Student: The target is a DUF4440 domain-containing protein from Bacteroidota: MKLPGRNNMLLLGLTISLTASAQVSQESELYKTIVELDNTYFTAYNECDMATQAAMYSEDLEFYHDMGGLNTSKEQIIKSIEKNICGKVTRELVEGSVEVHEIPGFGAIEIGMHKFYNNQEPNVASKASKFITVWKNEDSNWKISRVISLHKN

The starting nanobody is: EVQLVESGGRLVRTGGSLRLSCAASGFTFSTYRMGWFRQAPGKEREVVAAIFRSGKQTWHADFVKGRFTISRDNAKNTVYLQMNSLKPEDTAVYYCAATSTTDHPRPGKFEYWGQGTQVTVSS

Predicted complex (target, then binder):
């Protein structure tokens, strides 16, 4: 007659796997908005539309590149894209890879996978690599605030 | 209804030239990339050339480099393929295709297709 309460305690080991993902549903308005913004930016990137790319950068932009370091100059980033990317490189998003996380009062974080083609080598894509984009909502005018580009993996 | 109508395919001799045209309707032509593809009997359809929305940038497959030139006229909703120095191995059905994506050009990325025009290059 020892420990009847202990037997009851063993059954309350309910493991609630914390599935509380910070990410929003793929059917949410925020997810659709961020995916559309990604498409708009990288359409401009792939089409050499420098004006659209520049307009989508916030004034406090920080670009973290694991091979090139930190760049905080909007002008230098645009010049580098025009020189090194335009007409030479194509970005493709990996279908279904995007996660979106709301940052209340600020904007959203986009996490996903993409790959790049050298336009002169049509059958050779990079390995898929992870990227992170921090989107800032400036009065319903969304801007890129931070970019984390990982190419070494 | 989207329509892509190719024309200009015919029999030509080796070393000859040919210009293909593709008239497009049913979508906003200037917002689509255009491509030419070909398929020879017993082979898979392959990209020949693609052209960016503005027409200022193009992509050509290595096997046609220097011989074929893609161009577009957004005012006429038409894309062209100028084919020079034709070889018997260029014999195929040539297809015009359109895509709203800017992904690297390949058959699985194109949304609309024409019926094709036969090009035959004789010895």
């Amino acid at each position: 007659m020892k420990l009847p309460g202990r037997n009851n305690m063993l059954l309350l080991g309910l493991t609630i796997s914390l599935t509380a993902s910070a990410q929003v549903s793929q059917e949410s308005e925020l997810y659709k908005t961020i995916v559309e913004l990604d498409n708009t930016y990288f359409t401009a990137y792939n089409e050499c539309d420098m004006a659209t790319q520049a307009a989508m950068y916030s004034e406090d932009l920080e670009f973290y590149h694991d091979m090139g370091g930190l760049n905080t100059s909007k002008e230098q980033i645009i010049k580098s894209i025009e020189k090194n990317i335009c007409g030479k490189v194509t970005r493709e998003l990996v279908e279904g890879s995007v996660e979106v996380h709301e940052i209340p009062g600020f904007g959203a974080i986009e996490i996903g996978m993409h790959k790049f083609y050298n336009n002169q080598e049509p059958n050779v894509a990079s390995k898929a690599s992870k990227f992170i984009t921090v989107w800032k909502n400036e009065d319903s005018n969304w801007k890129i605030s931070r970019v984390i580009s990982l190419h070494k993996n | 209804e989207v329509q892509l109508v190719e024309s200009g395919g015919r029999l030509v001799r080796t070393g000859g030239s040919l210009r293909l045209s593709c008239a497009a309707s049913g979508f906003t032509f200037s917002t689509y990339r255009m491509g030419w593809f070909r398929q020879a009997p017993g082979k898979e359809r392959e990209v020949v050339a693609a052209i960016f929305r503005s027409g200022k940038q193009t992509w050509h497959a290595d096997f046609v480099k220097g011989r074929f030139t893609i161009s577009r006229d957004n005012a006429k909703n038409t894309v062209y393929l100028q084919m020079n120095s034709l070889k018997p191995e260029d014999t195929a059905v040539y297809y015009c295709a359109a895509t709203s994506t800017t992904d690297h050009p390949r058959p699985g990325k194109f949304e609309y297709w024409g019926q094709g025009t036969q090009v035959t290059v004789s010895s």

How does it sit on the target?

Tutor: All the structures and outcomes here are computed, not measured, so real binding may differ. Numbering is sequential along each chain, without an antibody scheme.

The binder's Arg33, in CDR1, forms a salt bridge with Glu47 on a target helix. From CDR2, Phe52 and Arg53 rest against that glutamate, Gln57 meets target Cys48, and Trp59 lies on the target loop bearing Asn119 and Pro122. In CDR3, Thr102 sits against the helix, while Asp103, His104 and Arg106 gather around Glu92 on a target strand.

Student: What does G108E do?

Tutor: Predicted affinity rises, and this variant becomes the parent, the design on which further edits are made. Neither glycine nor glutamate at this CDR3 position keeps a steady contact with the target, so the contacts do not explain the gain.

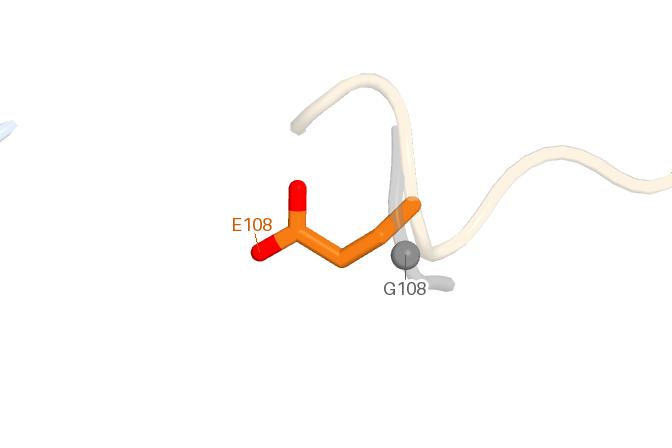
G108E, with no target residue near enough to draw; close-ups show the old side chain in gray, the new in orange and target residues in blue. Here and below, any dashes link polar atoms that lie close in one sampled model; the description keeps to bonds found in a majority of the models.

Student: What about R33K+H104G?

Tutor: Predicted binding is far weaker, and the binder cannot be placed with confidence. In the parent, Arg33 pairs with target Glu47 and hydrogen-bonds to the Asn46 backbone, while the binder's His104 lies against target Tyr117 and Pro122. Lysine keeps the charge with different hydrogen-bonding geometry, and glycine removes the ring entirely. Either edit could be responsible.

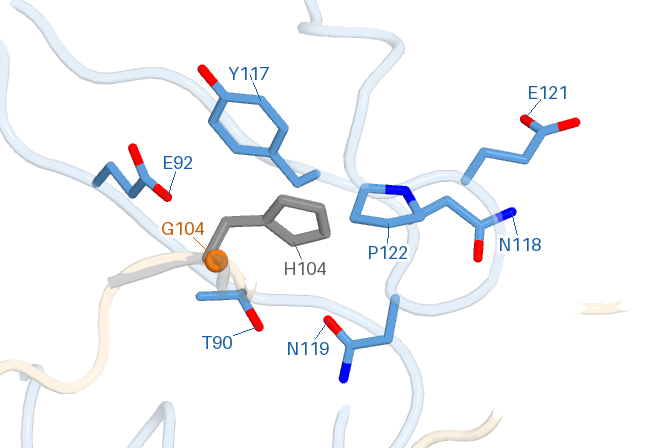
H104G, with target residues including Glu92, Tyr117 and Pro122.

Student: And T102A?

Tutor: It is expected to reduce affinity. The binder's Thr102 fits against target Thr43, Asn46 and Glu47, hydrogen-bonding to Asn46 through both backbone and side chain. Alanine keeps the backbone bond and the Thr43 contact, so the missing hydroxyl and reduced packing probably account for the cost.

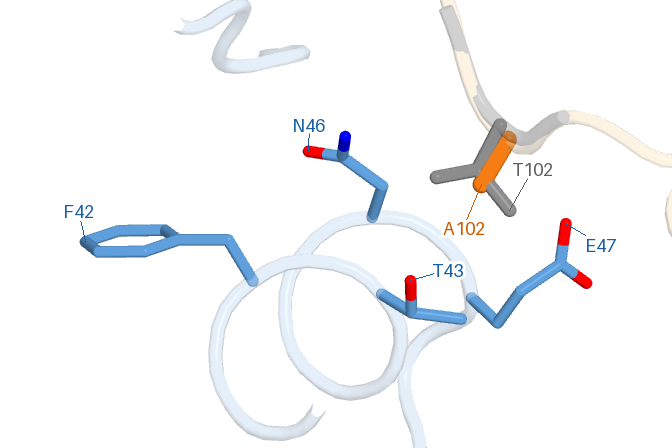
T102A beside target Phe42, Thr43, Asn46 and Glu47.

Student: How does F52W+T99S fare?

Tutor: Predicted affinity rises sharply, making this the new parent. Where the binder's Phe52 touches target Glu47, the broader tryptophan ring spans Asn46, Glu47 and Thr90. Position 99, in CDR3, has no lasting contact either way.

The pose also shifts. The binder's Arg53 gains a salt bridge to Glu47, Lys56 reaches target Cys48, and Gln57 meets target Gly87. Meanwhile, Arg33 lets go of the helix and Trp59 loses its hydrogen bond to the target's Asn119 backbone. Tryptophan is a plausible contributor, but this pair cannot separate the edits.

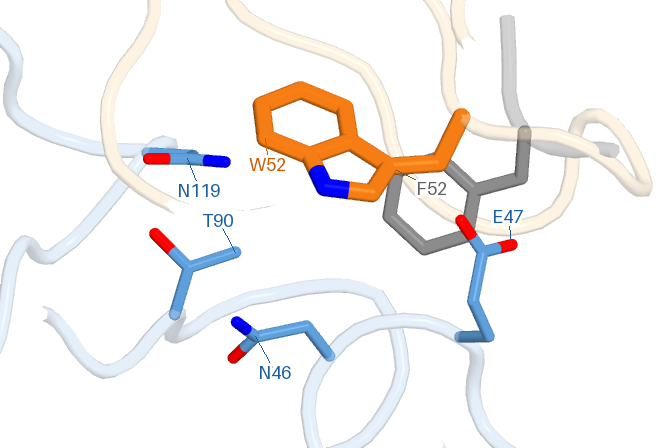
F52W among target Asn46, Glu47, Thr90 and Asn119.

Student: What happens with R106Y?

Tutor: It underperforms the parent in silico. The binder's Arg106 makes a salt bridge with target Glu92 and a hydrogen bond to Tyr117, though it lies near the target's positive Lys115. Tyrosine hydrogen-bonds to both Glu92 and Tyr117, but these neutral contacts apparently do not replace the charge pairing.

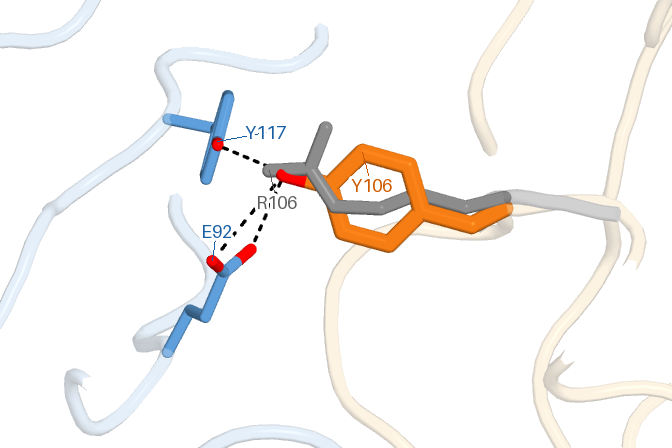
R106Y with target Glu92 and Tyr117.

Student: And W52L+T102H?

Tutor: The pair is predicted to destabilize the complex greatly, leaving no reliable pose. Leucine lacks the broad face that Trp52 lays across the target's helix and Thr90, and histidine may be too bulky for Thr102's place against target Asn46. Both explanations are inferences from the parent.

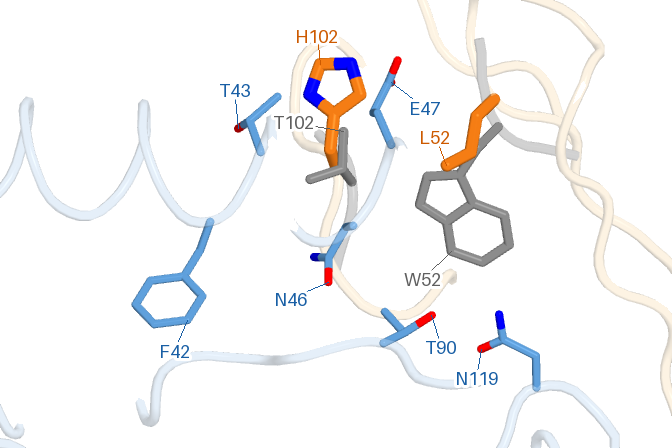
W52L+T102H, with target residues including Thr43, Asn46, Glu47 and Thr90.

Student: What does W59M+T102A give?

Tutor: Much weaker predicted binding. Methionine still touches target Asn119 and Pro122, as Trp59 does, while alanine again gives up the side-chain bond to target Asn46. The binder's Gln57 moves from target Lys88 and Thr90 toward Asn46 and Cys48, and framework Asp62 leaves target Asn123. T102A alone costs less on an earlier parent, which suggests that losing the flat tryptophan ring adds to the damage.

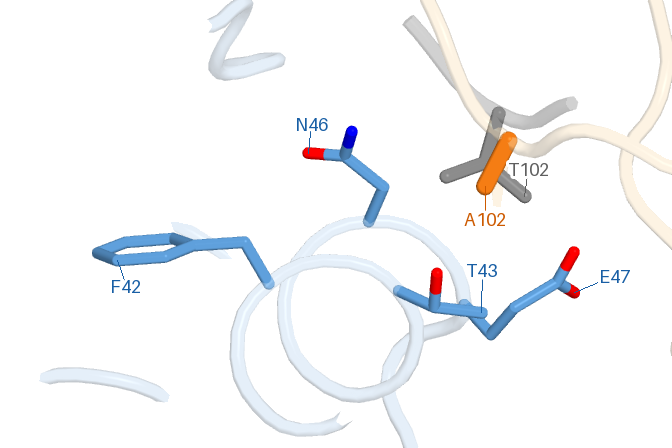
The T102A edit of this pair, near target Phe42, Thr43, Asn46 and Glu47.

Student: How about Q57A+T102A?

Tutor: Predicted affinity falls steeply. The parent's Gln57 lies against target Gly87 and Thr90 and hydrogen-bonds to the backbone of Lys88 and Val89. Ala57 only grazes the target, and position 102 loses its hydroxyl as before. The binder's Trp52 also slips off Thr90, and its Thr58 loses a backbone bond to target Asn119. Glutamine's reach and amide probably matter, though Q57A is not seen alone.

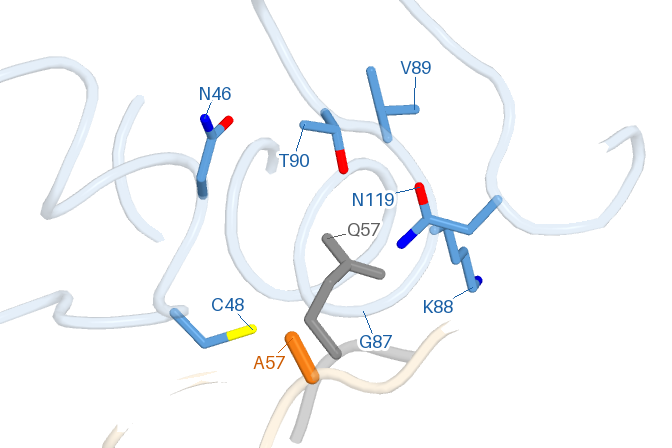
Q57A, with target residues including Gly87, Lys88, Val89 and Thr90.

Student: What does W52F do on its own?

Tutor: It is expected to reduce affinity. Because Ser99 stays, this isolates position 52 and favors tryptophan. Phenylalanine touches the same target residues, Asn46, Glu47 and Thr90, so the larger ring may simply cover them better. Elsewhere, the binder's His104 gains hydrogen bonds to target Glu92 and Pro122, while Arg106 loses its bond to target Tyr117.

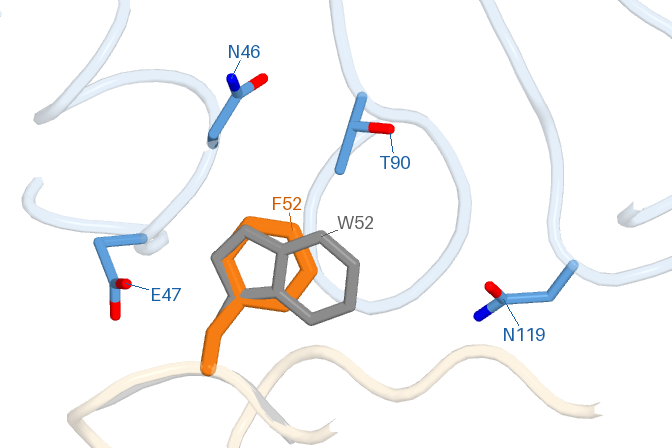
W52F among target Asn46, Glu47, Thr90 and Asn119.

Student: And E111D?

Tutor: Predicted affinity is essentially unchanged, and the parent stays. The edit shortens a CDR3 side chain while keeping its charge, and neither version holds a steady contact with the target.

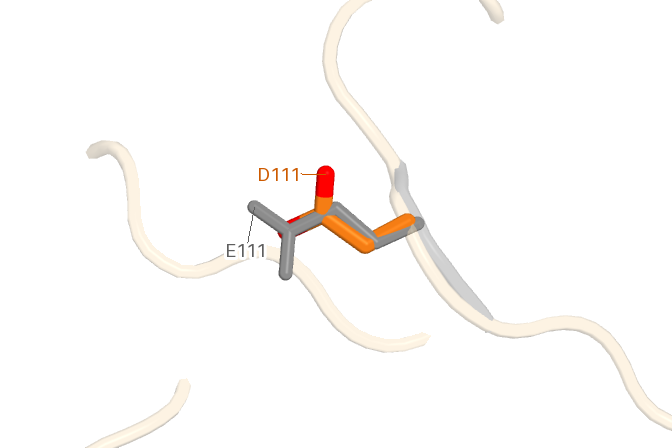
E111D, with no target residue close enough to show.

Student: What comes of Q57V+R106F?

Tutor: It underperforms by a wide margin in silico, with no trustworthy placement on the target. Valine has no amide to reproduce Gln57's bonds to the target backbone, and phenylalanine has no charge to pair with target Glu92. Both edits put hydrophobic groups where the parent makes polar contacts, but their shares of the loss are unknown.

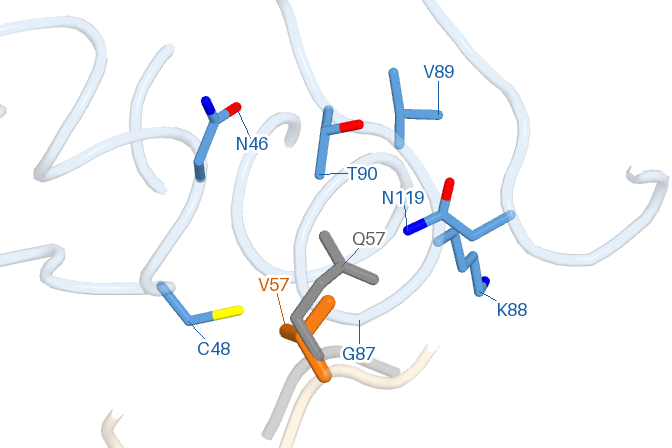
Q57V laid onto the parent's pose, with target residues including Gly87, Lys88, Val89 and Thr90.

Student: And S54E+R106G?

Tutor: Predicted binding is far weaker, and again the pose is uncertain. The binder's Ser54, in CDR2, just brushes target Glu47, so a glutamate there might be repelled. Glycine removes Arg106's salt bridge to target Glu92 and may loosen CDR3. Either effect, or both, could explain the result.

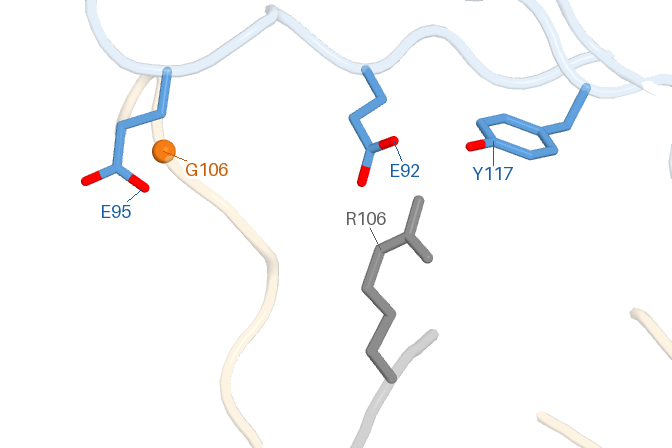
R106G laid onto the parent's pose, beside target Glu92, Glu95 and Tyr117.

Student: What about R33Q+E111D?

Tutor: This pair is predicted to stabilize the complex, and both edits pass into the new parent. Neither position holds the target steadily before or after. The binder's Ser54, however, now hydrogen-bonds with target Glu47 through backbone and side chain. In exchange, Arg53 loses its salt bridge, Trp52 leaves target Asn46, and Arg106 loses its bond to target Tyr117. Since E111D alone is neutral, R33Q probably drives the gain indirectly, though it may need its partner.

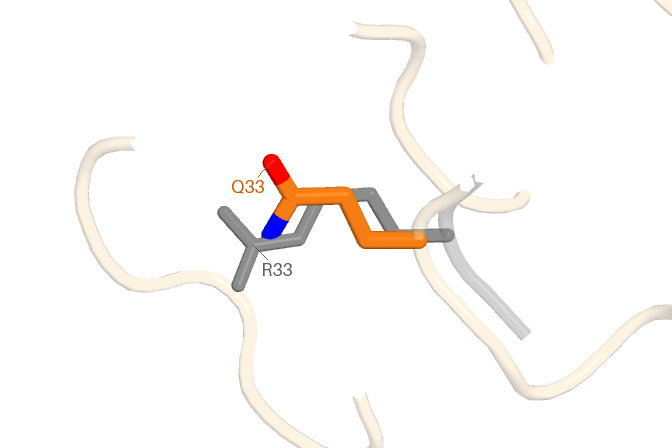
R33Q, with no target residue within drawing distance.

Student: How does W52H+K56M compare?

Tutor: Predicted affinity falls a long way. Histidine hydrogen-bonds to target Asn46 and Glu47 but lacks Trp52's contact with target Thr90. Methionine loses the contact that Lys56, also in CDR2, makes with target Cys48. The binder's Gln57 trades its bonds to the target's Lys88 and Val89 backbone for bonding to Gly87. The new polar contacts seem a poor substitute for the parent's CDR2 fit, though neither edit can be blamed alone.

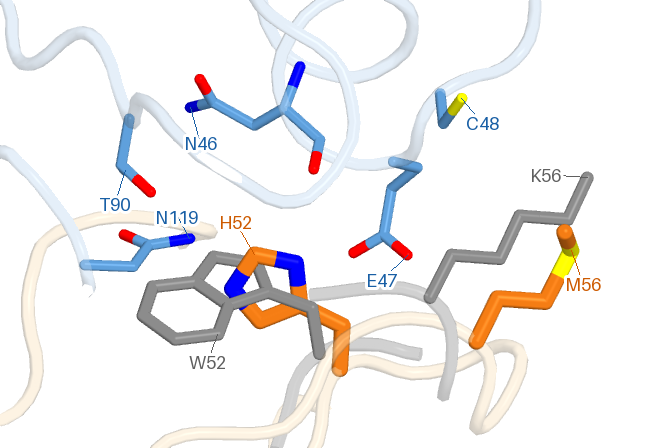
W52H+K56M with target Asn46, Glu47, Cys48, Thr90 and Asn119.

Student: And T102S+D103N?

Tutor: Predicted binding is weaker. Serine keeps Thr102's hydrogen bonds to target Asn46 but, lacking the methyl group, no longer rests on Glu47. Asparagine removes the like-charge pairing of the binder's Asp103 with target Glu92 while staying in contact. The binder's Lys109 loses its salt bridge to Glu92, though Arg53 regains its own to Glu47. Any relief from repulsion appears to be outweighed.

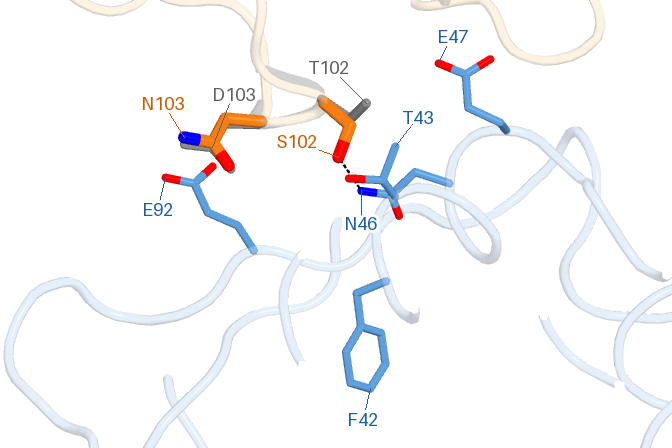
T102S+D103N with target Phe42, Thr43, Asn46, Glu47 and Glu92.

Student: What does W59V+R106K do?

Tutor: It is expected to reduce affinity greatly. Valine still touches target Asn119 and Pro122. Lysine keeps the salt bridge to target Glu92 and bonds to Tyr117, but comes near the target's Lys115. Elsewhere, the binder's Gln57 leaves target Thr90, and Asp62 releases target Asn123. Poorer coverage of the loop and charge repulsion are both possible causes.

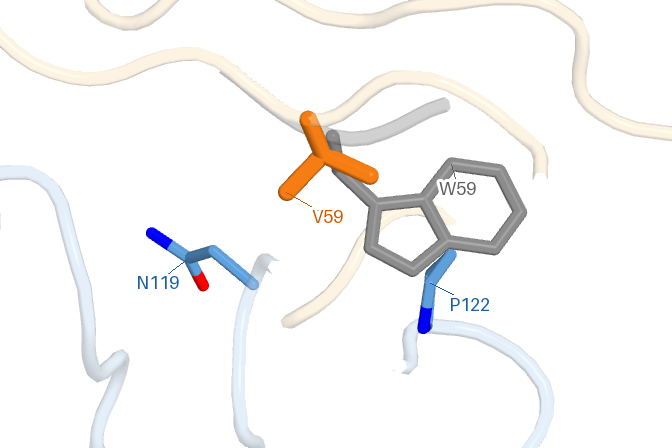
W59V beside target Asn119 and Pro122.

Student: And T102R?

Tutor: Predicted affinity falls heavily, and no dependable pose emerges. Thr102 sits close against target Thr43, Asn46 and Glu47. Although arginine might seem a good partner for that glutamate, its long side chain probably cannot fit there.

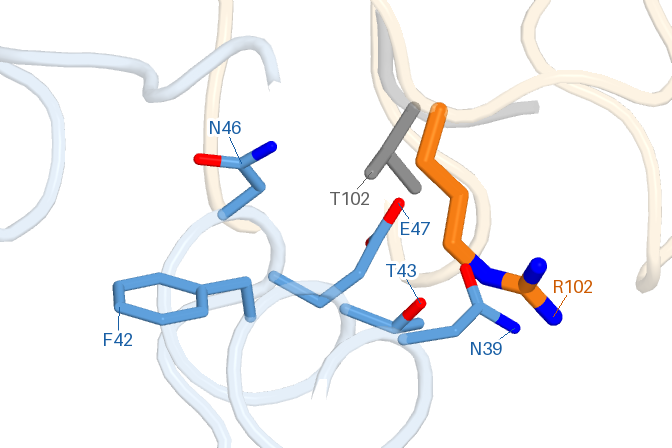
T102R with target Asn39, Phe42, Thr43, Asn46 and Glu47.

Student: Which design ranks highest overall?

Tutor: The one carrying R33Q+F52W+T99S+G108E+E111D, which far outperforms the start in silico and has a confidently predicted interface.

Its sequence is: EVQLVESGGRLVRTGGSLRLSCAASGFTFSTYQMGWFRQAPGKEREVVAAIWRSGKQTWHADFVKGRFTISRDNAKNTVYLQMNSLKPEDTAVYYCAASSTTDHPRPEKFDYWGQGTQVTVSS

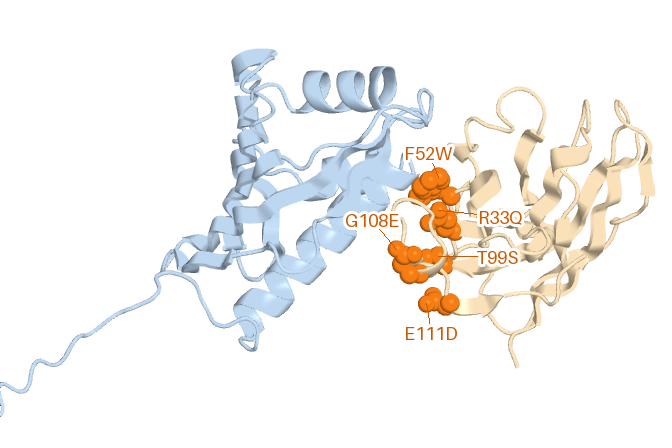
The whole final complex, with the target pale blue, the binder pale orange and side chains that differ from the start as orange spheres.

Student: So what does this target want from a binder?

Tutor: The predictions favor a broad aromatic ring at binder position 52, reaching from target Glu47 to Thr90, with tryptophan ahead of phenylalanine. At 102 they favor threonine, small enough to sit against the helix and able to hydrogen-bond to target Asn46. At 106 they favor arginine, paired with target Glu92. Single edits support each of these choices.

Paired edits suggest, less firmly, keeping the binder's Gln57 for the target backbone at Lys88 and Val89, Trp59 for the target's Asn119 and Pro122 loop, and His104 against target Tyr117. Around this core, the binder's Arg53 and Ser54 hold Glu47, Lys109 pairs with Glu92, and framework Asp62 and Lys65 reach target Asn123 and Gln120. The binder's Glu108 and probably Gln33 are favored without steady contact.

The predictions argue against smaller side chains at 52 and 59, either bulk or trimming at 102, and removing the amide at 57 or the charge at 106. Even a substitute that touches the same target residues can give weaker predicted binding.